# Mutating a nanobody against bacteriohemerythrin

The starting design was a nanobody modelled against a helical face of bacteriohemerythrin from Eubacteriales. All binding outcomes here come from computed predictions, as do the structures, and nothing was measured.

Target sequence: METGNELIDSEHRMLFDAINQLLDACATGSGRTQITQTAQFLADYVDQHFSDEEKLQRENEYPHYKSHHTFHIKYKEMIRNLSNEFKHSEVTVQKVGELNRLVSILISHIKSEDKRLANYLKGQDV

Starting nanobody: QVQLVESGGGLVQAGGSLRLSCAASGSTLGIVSAGWYRQAPGKQRELVAAITSDGTTGYADSVKGRFTLSRDNAKNTVYLQMNSLKPEDTAVYYCNVLIGGAYWGQGTQVTVSS

A model of the two together, with the target as the first chain:
């Protein structure tokens, strides 16, 4: 689902491309290097995307900004910690399972937020 | 293994043009998606242009109509054609490429003088 903001919609598509590539690597048993590099990208890109989304929310006085900011802080910490674990230790079934859980949470957050933000921005048209 | 080579930056007068290139080497895979980001001193890095797996392109409002993202799949290279440059376009530009993994370029300086 698209928000109507071209920058944010582009970032969502890039995130879904990265997520799909990561899930494919996990499913095919791809090497530690590919999984680790894509997880690191996901952590960095989530940080970038959240910052861009928060800027748009602030510029439009989005009423749910604080709750989204709180979620963003917690999520960034979780994904960064997991990405660091992939760097410094073996990839295990448990770590892959945790990654899949964080990916599912992210997908759900993005899809829910797209709808709410898009509806809010449409309500602000004059 | 995978290396990104960014080029095409430099100093240009306002109203001028530059073409940035980002070539991926060290992989037999094709580029799935790519983006160009920029970061001016003291500012957050921002997405400028992206092309995704379905071929859809997207641009930041500040550059729409002036910047064009393209790619050459045979060369595993993405380009950013920057026209009608303004001083506010001054930044370090980074390419980001998804190709069997995700990679960032080291950045190339673009400086637009008034």
């Amino acid at each position: 689902m698209e928000t109507g903001n071209e920058l944010i919609d582009s970032e969502h598509r890039m995130l879904f491309d990265a997520i799909n590539q990561l899930l494919d690597a996990c499913a095919t048993g791809s090497g530690r290097t590919q999984i680790t590099q894509t997880a690191q990208f996901l952590a960095d890109y989530v940080d970038q995307h959240f910052s861009d989304e928060e800027k748009l929310q602030r510029e439009n006085e989005y009423p749910h900004y604080k709750s989204h900011h709180t979620f963003h802080i917690k999520y960034k910490e979780m994904i960064r910690n997991l990405s660091n674990e992939f760097k410094h230790s073996e990839v295990t079934v448990q770590k892959v399972g945790e990654l899949n859980r964080l990916v599912s949470i992210l997908i759900s957050h993005i899809k829910s937020e797209d709808k709410r933000l898009a509806n809010y921005l449409k309500g602000q048209d004059v | 293994q995978v290396q990104l080579v960014e080029s095409g930056g430099g100093l240009v007068q306002a109203g001028g043009s530059l073409r940035l290139s980002c070539a991926a080497s060290g992989s037999t895979l094709g580029i799935v998606s790519a983006g160009w980001y920029r970061q001016a001193p003291g500012k957050q890095r921002e997405l400028v242009a992206a092309i995704t797996s379905d071929g859809t392109t997207g641009y930041a409002d500040s550059v729409k109509g002036r910047f064009t993202l393209s790619r050459d799949n045979a060369k595993n290279t993405v380009y950013l054609q920057m026209n009608s440059l303004k001083p506010e376009d001054t930044a370090v530009y980074y390419c980001n490429v998804l190709i069997g993994g995700a990679y960032w370029g080291q950045g190339t300086q673009v400086t637009v003088s008034s």

Numbering runs sequentially along each chain, without an antibody scheme. The nanobody's CDR1 met target D17, its CDR2 lay along target R13, M14 and D17, and its CDR3 reached from target D17 to F41. The framework also took part, with Y37 hydrogen-bonding to target Y45 and K64 forming a salt bridge with target E6. Each mutant was built on the current lead, initially this design, and compared with it.

## The CDRs on the helical face

A50H and G58S in CDR2, with G101T in CDR3, gave a large predicted loss. A50 had rested on target M14, while both glycines had only grazed the target. Histidine may have crowded the methionine, but the mutant could not be placed reliably and no single mutation could be blamed.

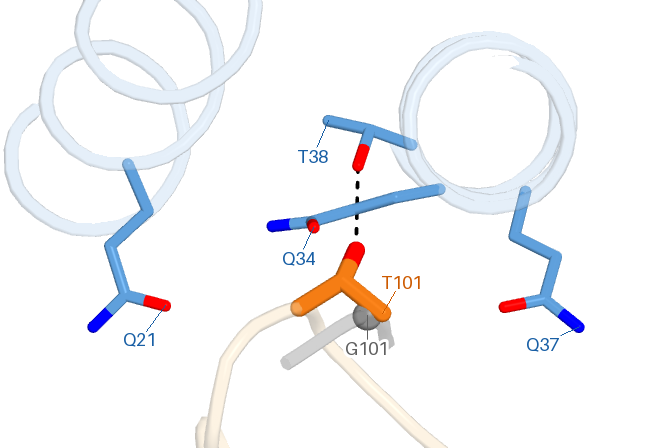
G101T near target Q21, Q34, Q37 and T38, with the old side chain gray, the new one orange and target residues blue. Each close-up shows one of several predicted models, with close polar atoms joined by dashes; only those that persist from model to model count as bonds in the text.

G35D in CDR1, with G100L and Y103F in CDR3, was computed to be strongly unfavorable. G35 had bordered target M14, G100's backbone had hydrogen-bonded to target Q34, and Y103 had leaned on target Q37. The new pose was uncertain, though burying a charge or stiffening the loop could each be costly.

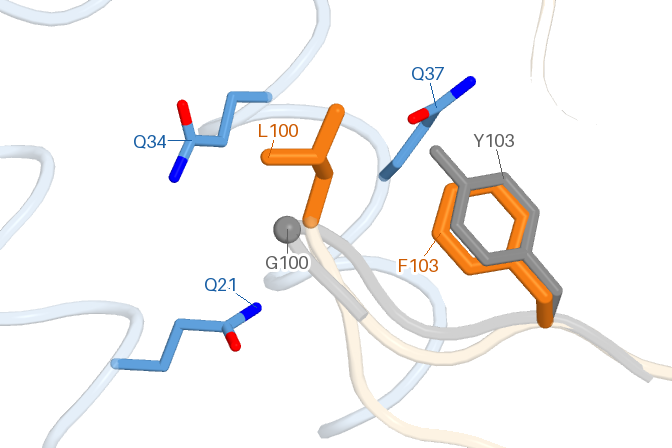
G100L and Y103F, laid onto the earlier design's pose, near target Q21, Q34 and Q37.

L98F in CDR3 brought a large predicted loss on its own. Leucine had nestled among target D17, A18 and Q21. No dependable pose emerged with phenylalanine, suggesting that a rigid ring fitted this space poorly.

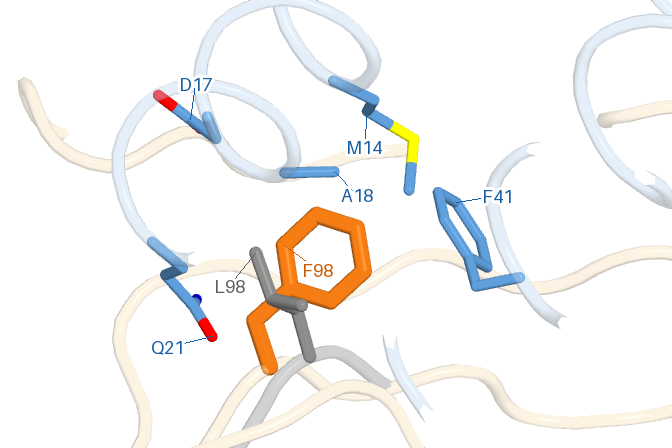
L98F among target M14, D17, A18, Q21 and F41.

For S53G and Y59F in CDR2, with G101D in CDR3, the predicted loss was large. S53 had hydrogen-bonded to target D17 through both backbone and side chain, and Y59 to target E6 through its backbone. Removing the serine hydroxyl may have mattered, but the mutations were not separated and the pose was unclear.

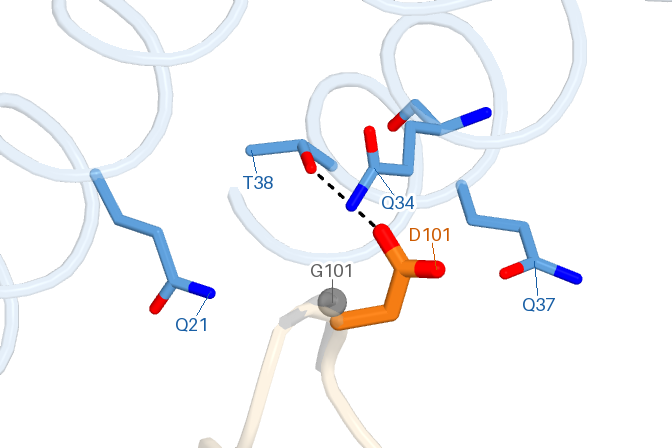
G101D near target Q21, Q34, Q37 and T38.

S53K in CDR2, with A102V and Y103H in CDR3, was computed to be highly unfavorable. The mutant, which found no convincing placement, altered the partners of target D17, F41 and Q37 together. Lysine could in principle pair with aspartate, but might be too long to replace serine's close hydrogen bond.

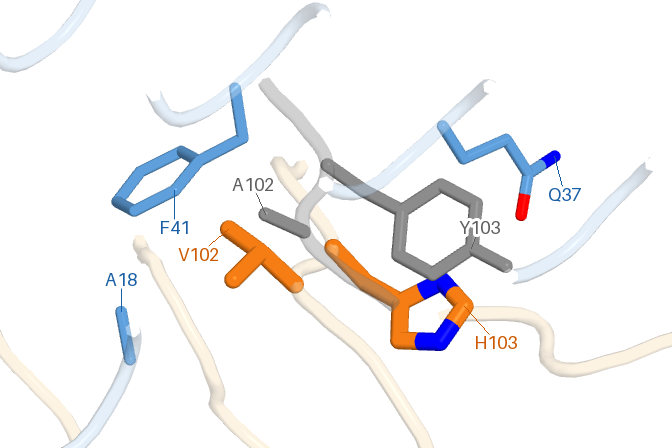
A102V and Y103H near target A18, Q37 and F41.

## Around target Q21 and M14

G101I in CDR3 left predicted binding about the same and was not kept. Where glycine had skimmed target Q21 and T38, isoleucine lay against target Q34 and Q37. However, nanobody Y37 lost its hydrogen bond and packing with target Y45, perhaps cancelling the benefit.

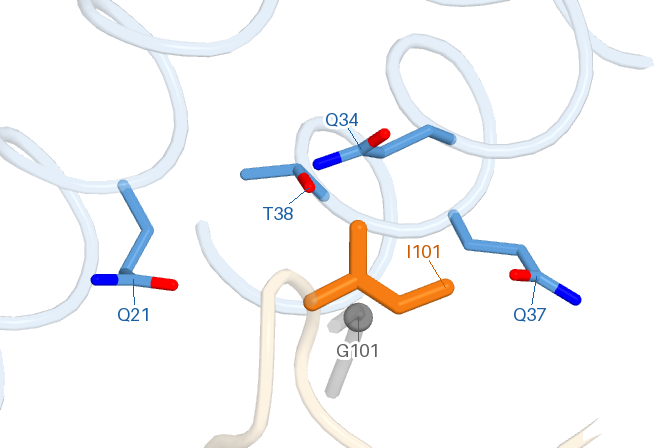
G101I beside target Q21, Q34, Q37 and T38.

G35S in CDR1 produced a predicted loss. Glycine had only brushed target M14, yet serine left the pose in doubt. The position may have had little room for any side chain.

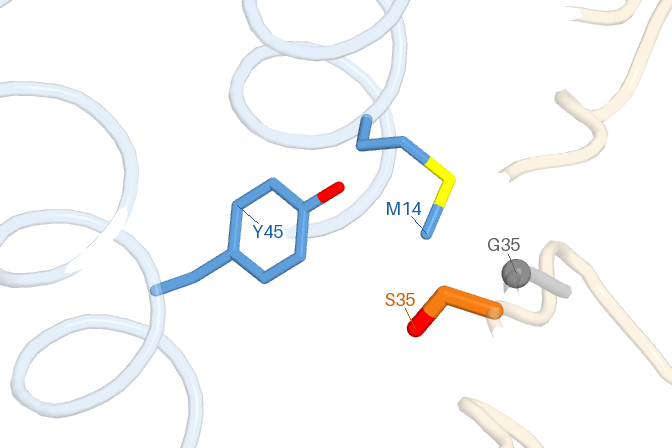
G35S near target M14 and Y45.

L29D in CDR1, T56G in CDR2 and L98M in CDR3 gave a predicted gain and became the current lead. Position 29 had no consistent target contact before or after, and G56 gave up threonine's contact with target R13. M98 kept leucine's partners and also reached target M14 and F41, plausibly because its unbranched chain could bend between them.

Elsewhere, nanobody S33 gained a hydrogen bond to target D17, while R45 and D54 formed salt bridges with target D44 and R13, respectively. The gain could not be assigned to one mutation.

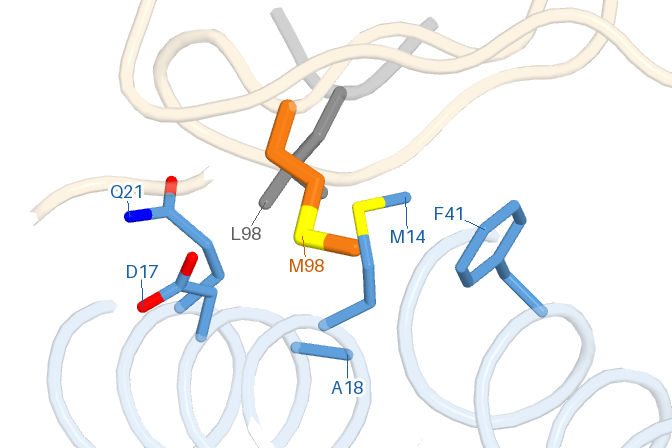
L98M among target M14, D17, A18, Q21 and F41.

## CDR2 along target E6 to M14

G58T was computed to be favorable and was carried forward. Glycine had scarcely reached target E6 and S10, whereas threonine sat against both and against target L7, apparently filling a gap with a compact, partly polar side chain. Nanobody Q44 also gained a hydrogen bond to target D52, while L47 lost contact with target E11.

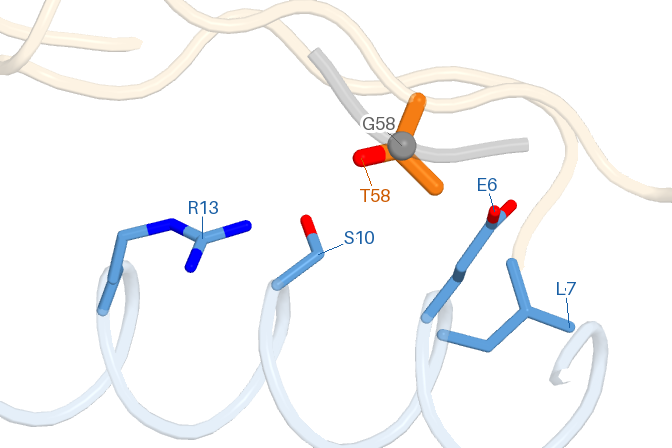
G58T beside target E6, L7, S10 and R13.

A50L made no appreciable predicted difference, so the current lead stood. Alanine by now only grazed target S10, while leucine met target S10, E11 and M14. Nanobody S33 also reached target M14, but Q44's bond to target D52 disappeared, a possible offset.

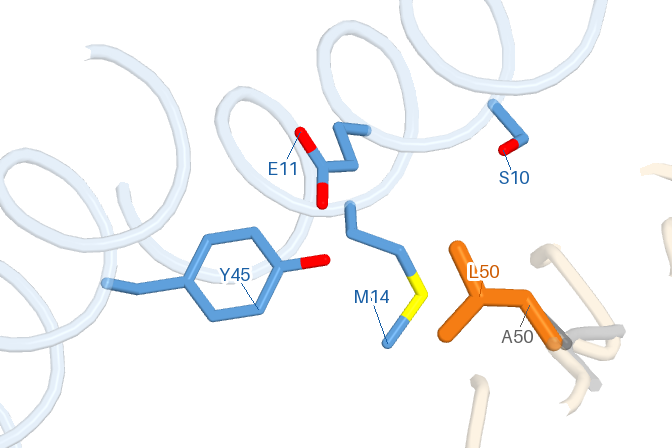
A50L near target S10, E11, M14 and Y45.

G56T, restoring the original residue, yielded a predicted gain and joined the current lead. Glycine had made no lasting contact, and threonine again supported target R13. This suggested that the earlier triple mutant had advanced despite T56G.

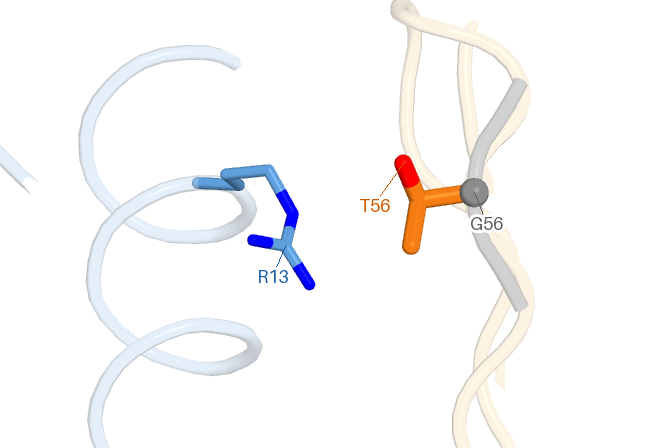
G56T beside target R13.

A50L, tried on this new background, was computed to be neutral and was set aside. Leucine turned a faint contact with target S10 into packing against target S10 and M14. The contacts did not explain why this brought no benefit.

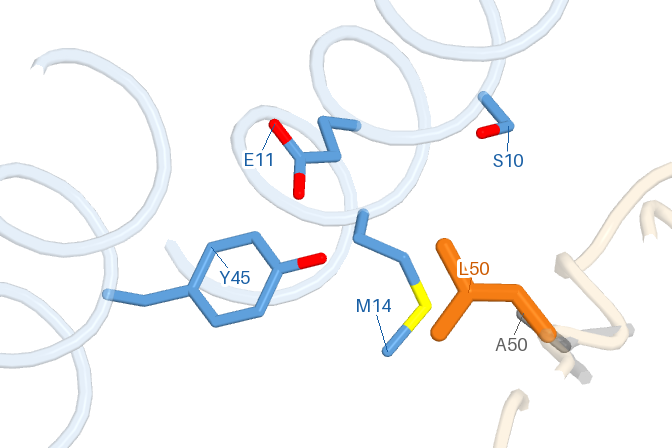
A50L beside target S10, E11, M14 and Y45.

## The loops around target R13, D17 and Q21

S33N and A34R in CDR1, with T56Q in CDR2, caused a large predicted loss and left no reliable pose. S33 had hydrogen-bonded to target D17, A34 had bordered target M14, and T56 had supported target R13. Every replacement was longer, so crowding was a plausible cause.

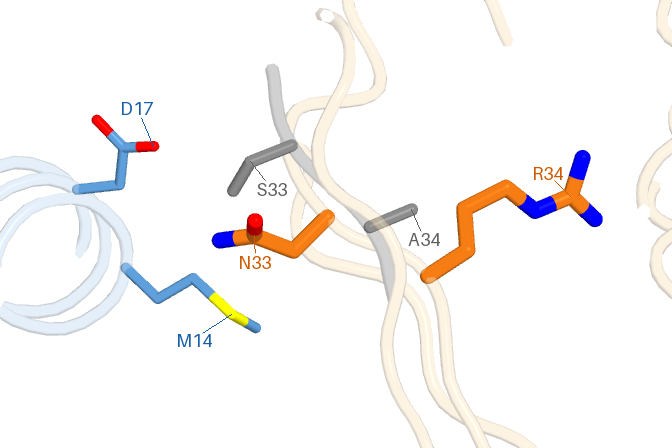
S33N and A34R near target M14 and D17.

T58Q in CDR2, with G100L and G101L in CDR3, was computed to be very unfavorable. In the current lead, T58 hydrogen-bonded to target R13, both glycine backbones to target Q21, and G100 also to target Q34. The leucines might have distorted the loop, but the pose was unresolved, and position 101 had earlier accepted isoleucine.

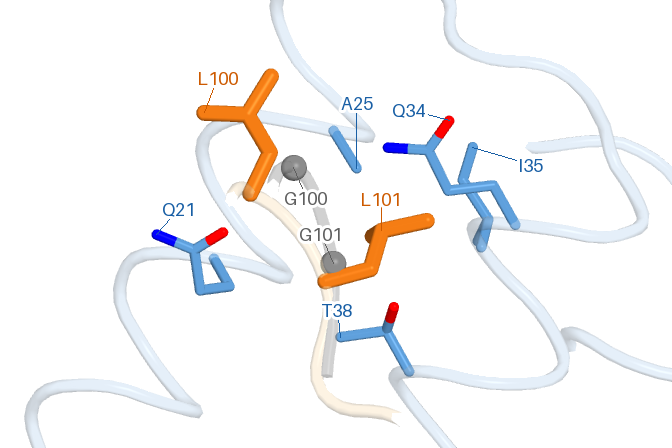
G100L and G101L, laid onto the earlier design's pose, near target Q21, Q34 and T38.

With I99K alone in CDR3 came a large predicted loss. Isoleucine had made only glancing contact with target Q21, and the lysine mutant could not be positioned with confidence. The contacts offered no explanation.

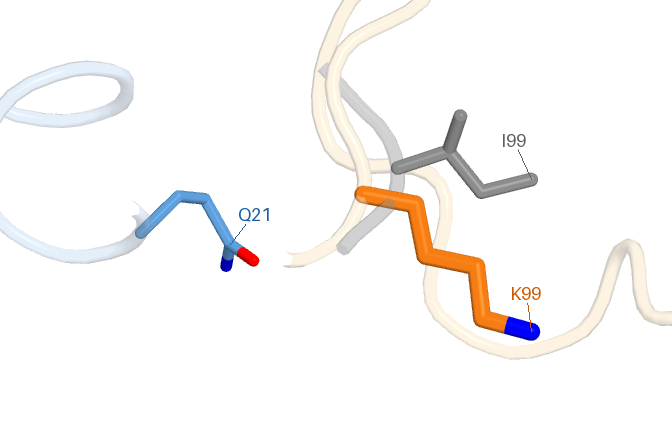
I99K near target Q21.

I51Y, T52F and T56W in CDR2 led to a large predicted loss. Y51 lacked even isoleucine's faint contact with target M14. F52 and W56 both reached target S10, and W56 also met target E6, but T52's hydrogen bond to target R13 was gone.

In the framework, Y37 lost a hydrogen bond to target E11 and contact with target Q48, and R45 lost a hydrogen bond to that glutamine. The rings may have gained local packing by shifting the whole nanobody.

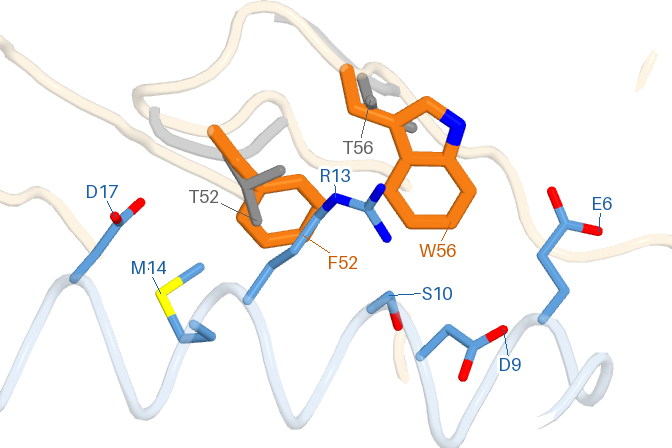
T52F and T56W against target E6, S10, R13 and M14.

A102L in CDR3 was computed to be strongly unfavorable. Alanine had sat against target F41, its backbone hydrogen-bonding to target T38. Leucine gave no trustworthy pose and was probably too large for so close an approach.

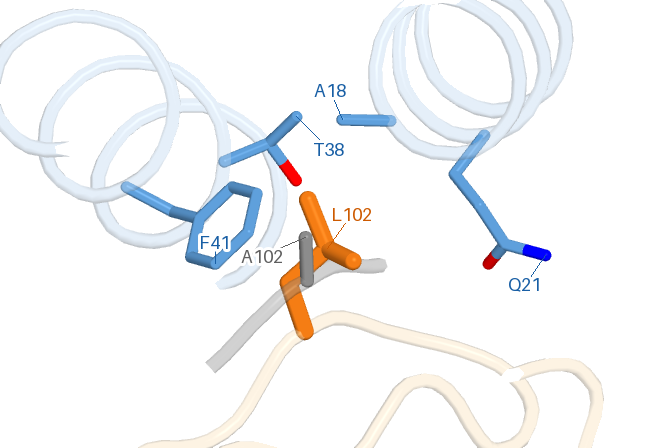
A102L near target A18, Q21, T38 and F41.

A large predicted loss followed S33Y in CDR1, with the pose left uncertain. Serine had touched and hydrogen-bonded to target D17. Tyrosine also has a hydroxyl, but carries it beyond a bulky ring, likely too far out to serve.

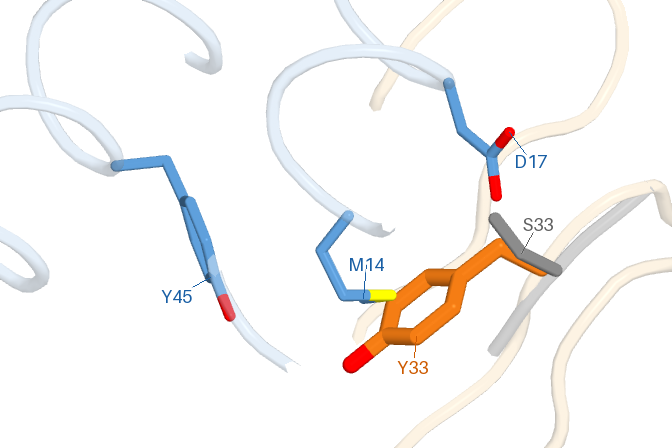
S33Y, laid onto the earlier design's pose, near target M14, D17 and Y45.

A50L in CDR2, with N96L and I99K in CDR3, left predicted binding essentially unchanged and was not adopted. L50 met target S10, E11 and M14, and L96 extended asparagine's contact with target F41 to target M14 and Y45, a suitably hydrophobic patch. K99, like isoleucine, only skimmed target Q21.

Nanobody S33 gained contact with target M14, while A102 lost its backbone bond to target T38. The leucines may have compensated for I99K, whose cost evidently depended on context.

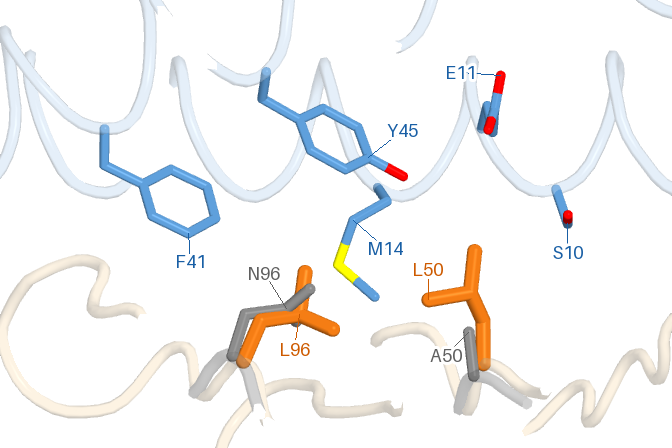
A50L and N96L among target S10, E11, M14, F41 and Y45.

## The interface as a whole

The best design differed from the start by L29D, G58T and L98M. It showed a large predicted gain overall, with a confidently modelled interface.

Final nanobody: QVQLVESGGGLVQAGGSLRLSCAASGSTDGIVSAGWYRQAPGKQRELVAAITSDGTTTYADSVKGRFTLSRDNAKNTVYLQMNSLKPEDTAVYYCNVMIGGAYWGQGTQVTVSS

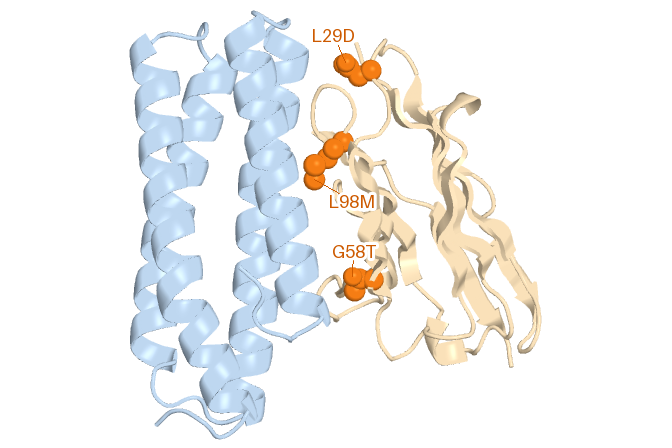
The final complex, with the target pale blue, the nanobody pale orange and side chains that differ from the start as orange spheres.

The predictions favored small polar residues along the target's charged helix: S33 and S53 at target D17, and T52, T56 and T58 around target R13, with D54 supplying a salt bridge. Flexible M98 spanned target M14 to F41, although its benefit was never isolated. The modelled interface also included CDR3 backbone bonds from G100, G101 and A102 to target Q21, Q34 and T38, and framework contacts from Y37, R45, K64 and W104 to target E6, E11, F41, D44, Y45 and Q48.

The predictions disfavored aromatic rings at nanobody positions 33 and 98, several added rings in CDR2, growth at 35 or 102, and lysine alone at 99. Extra hydrophobic contact at 50 or 101 was merely tolerated. Overall, they favored side chains that filled small gaps while preserving the surrounding hydrogen bonds.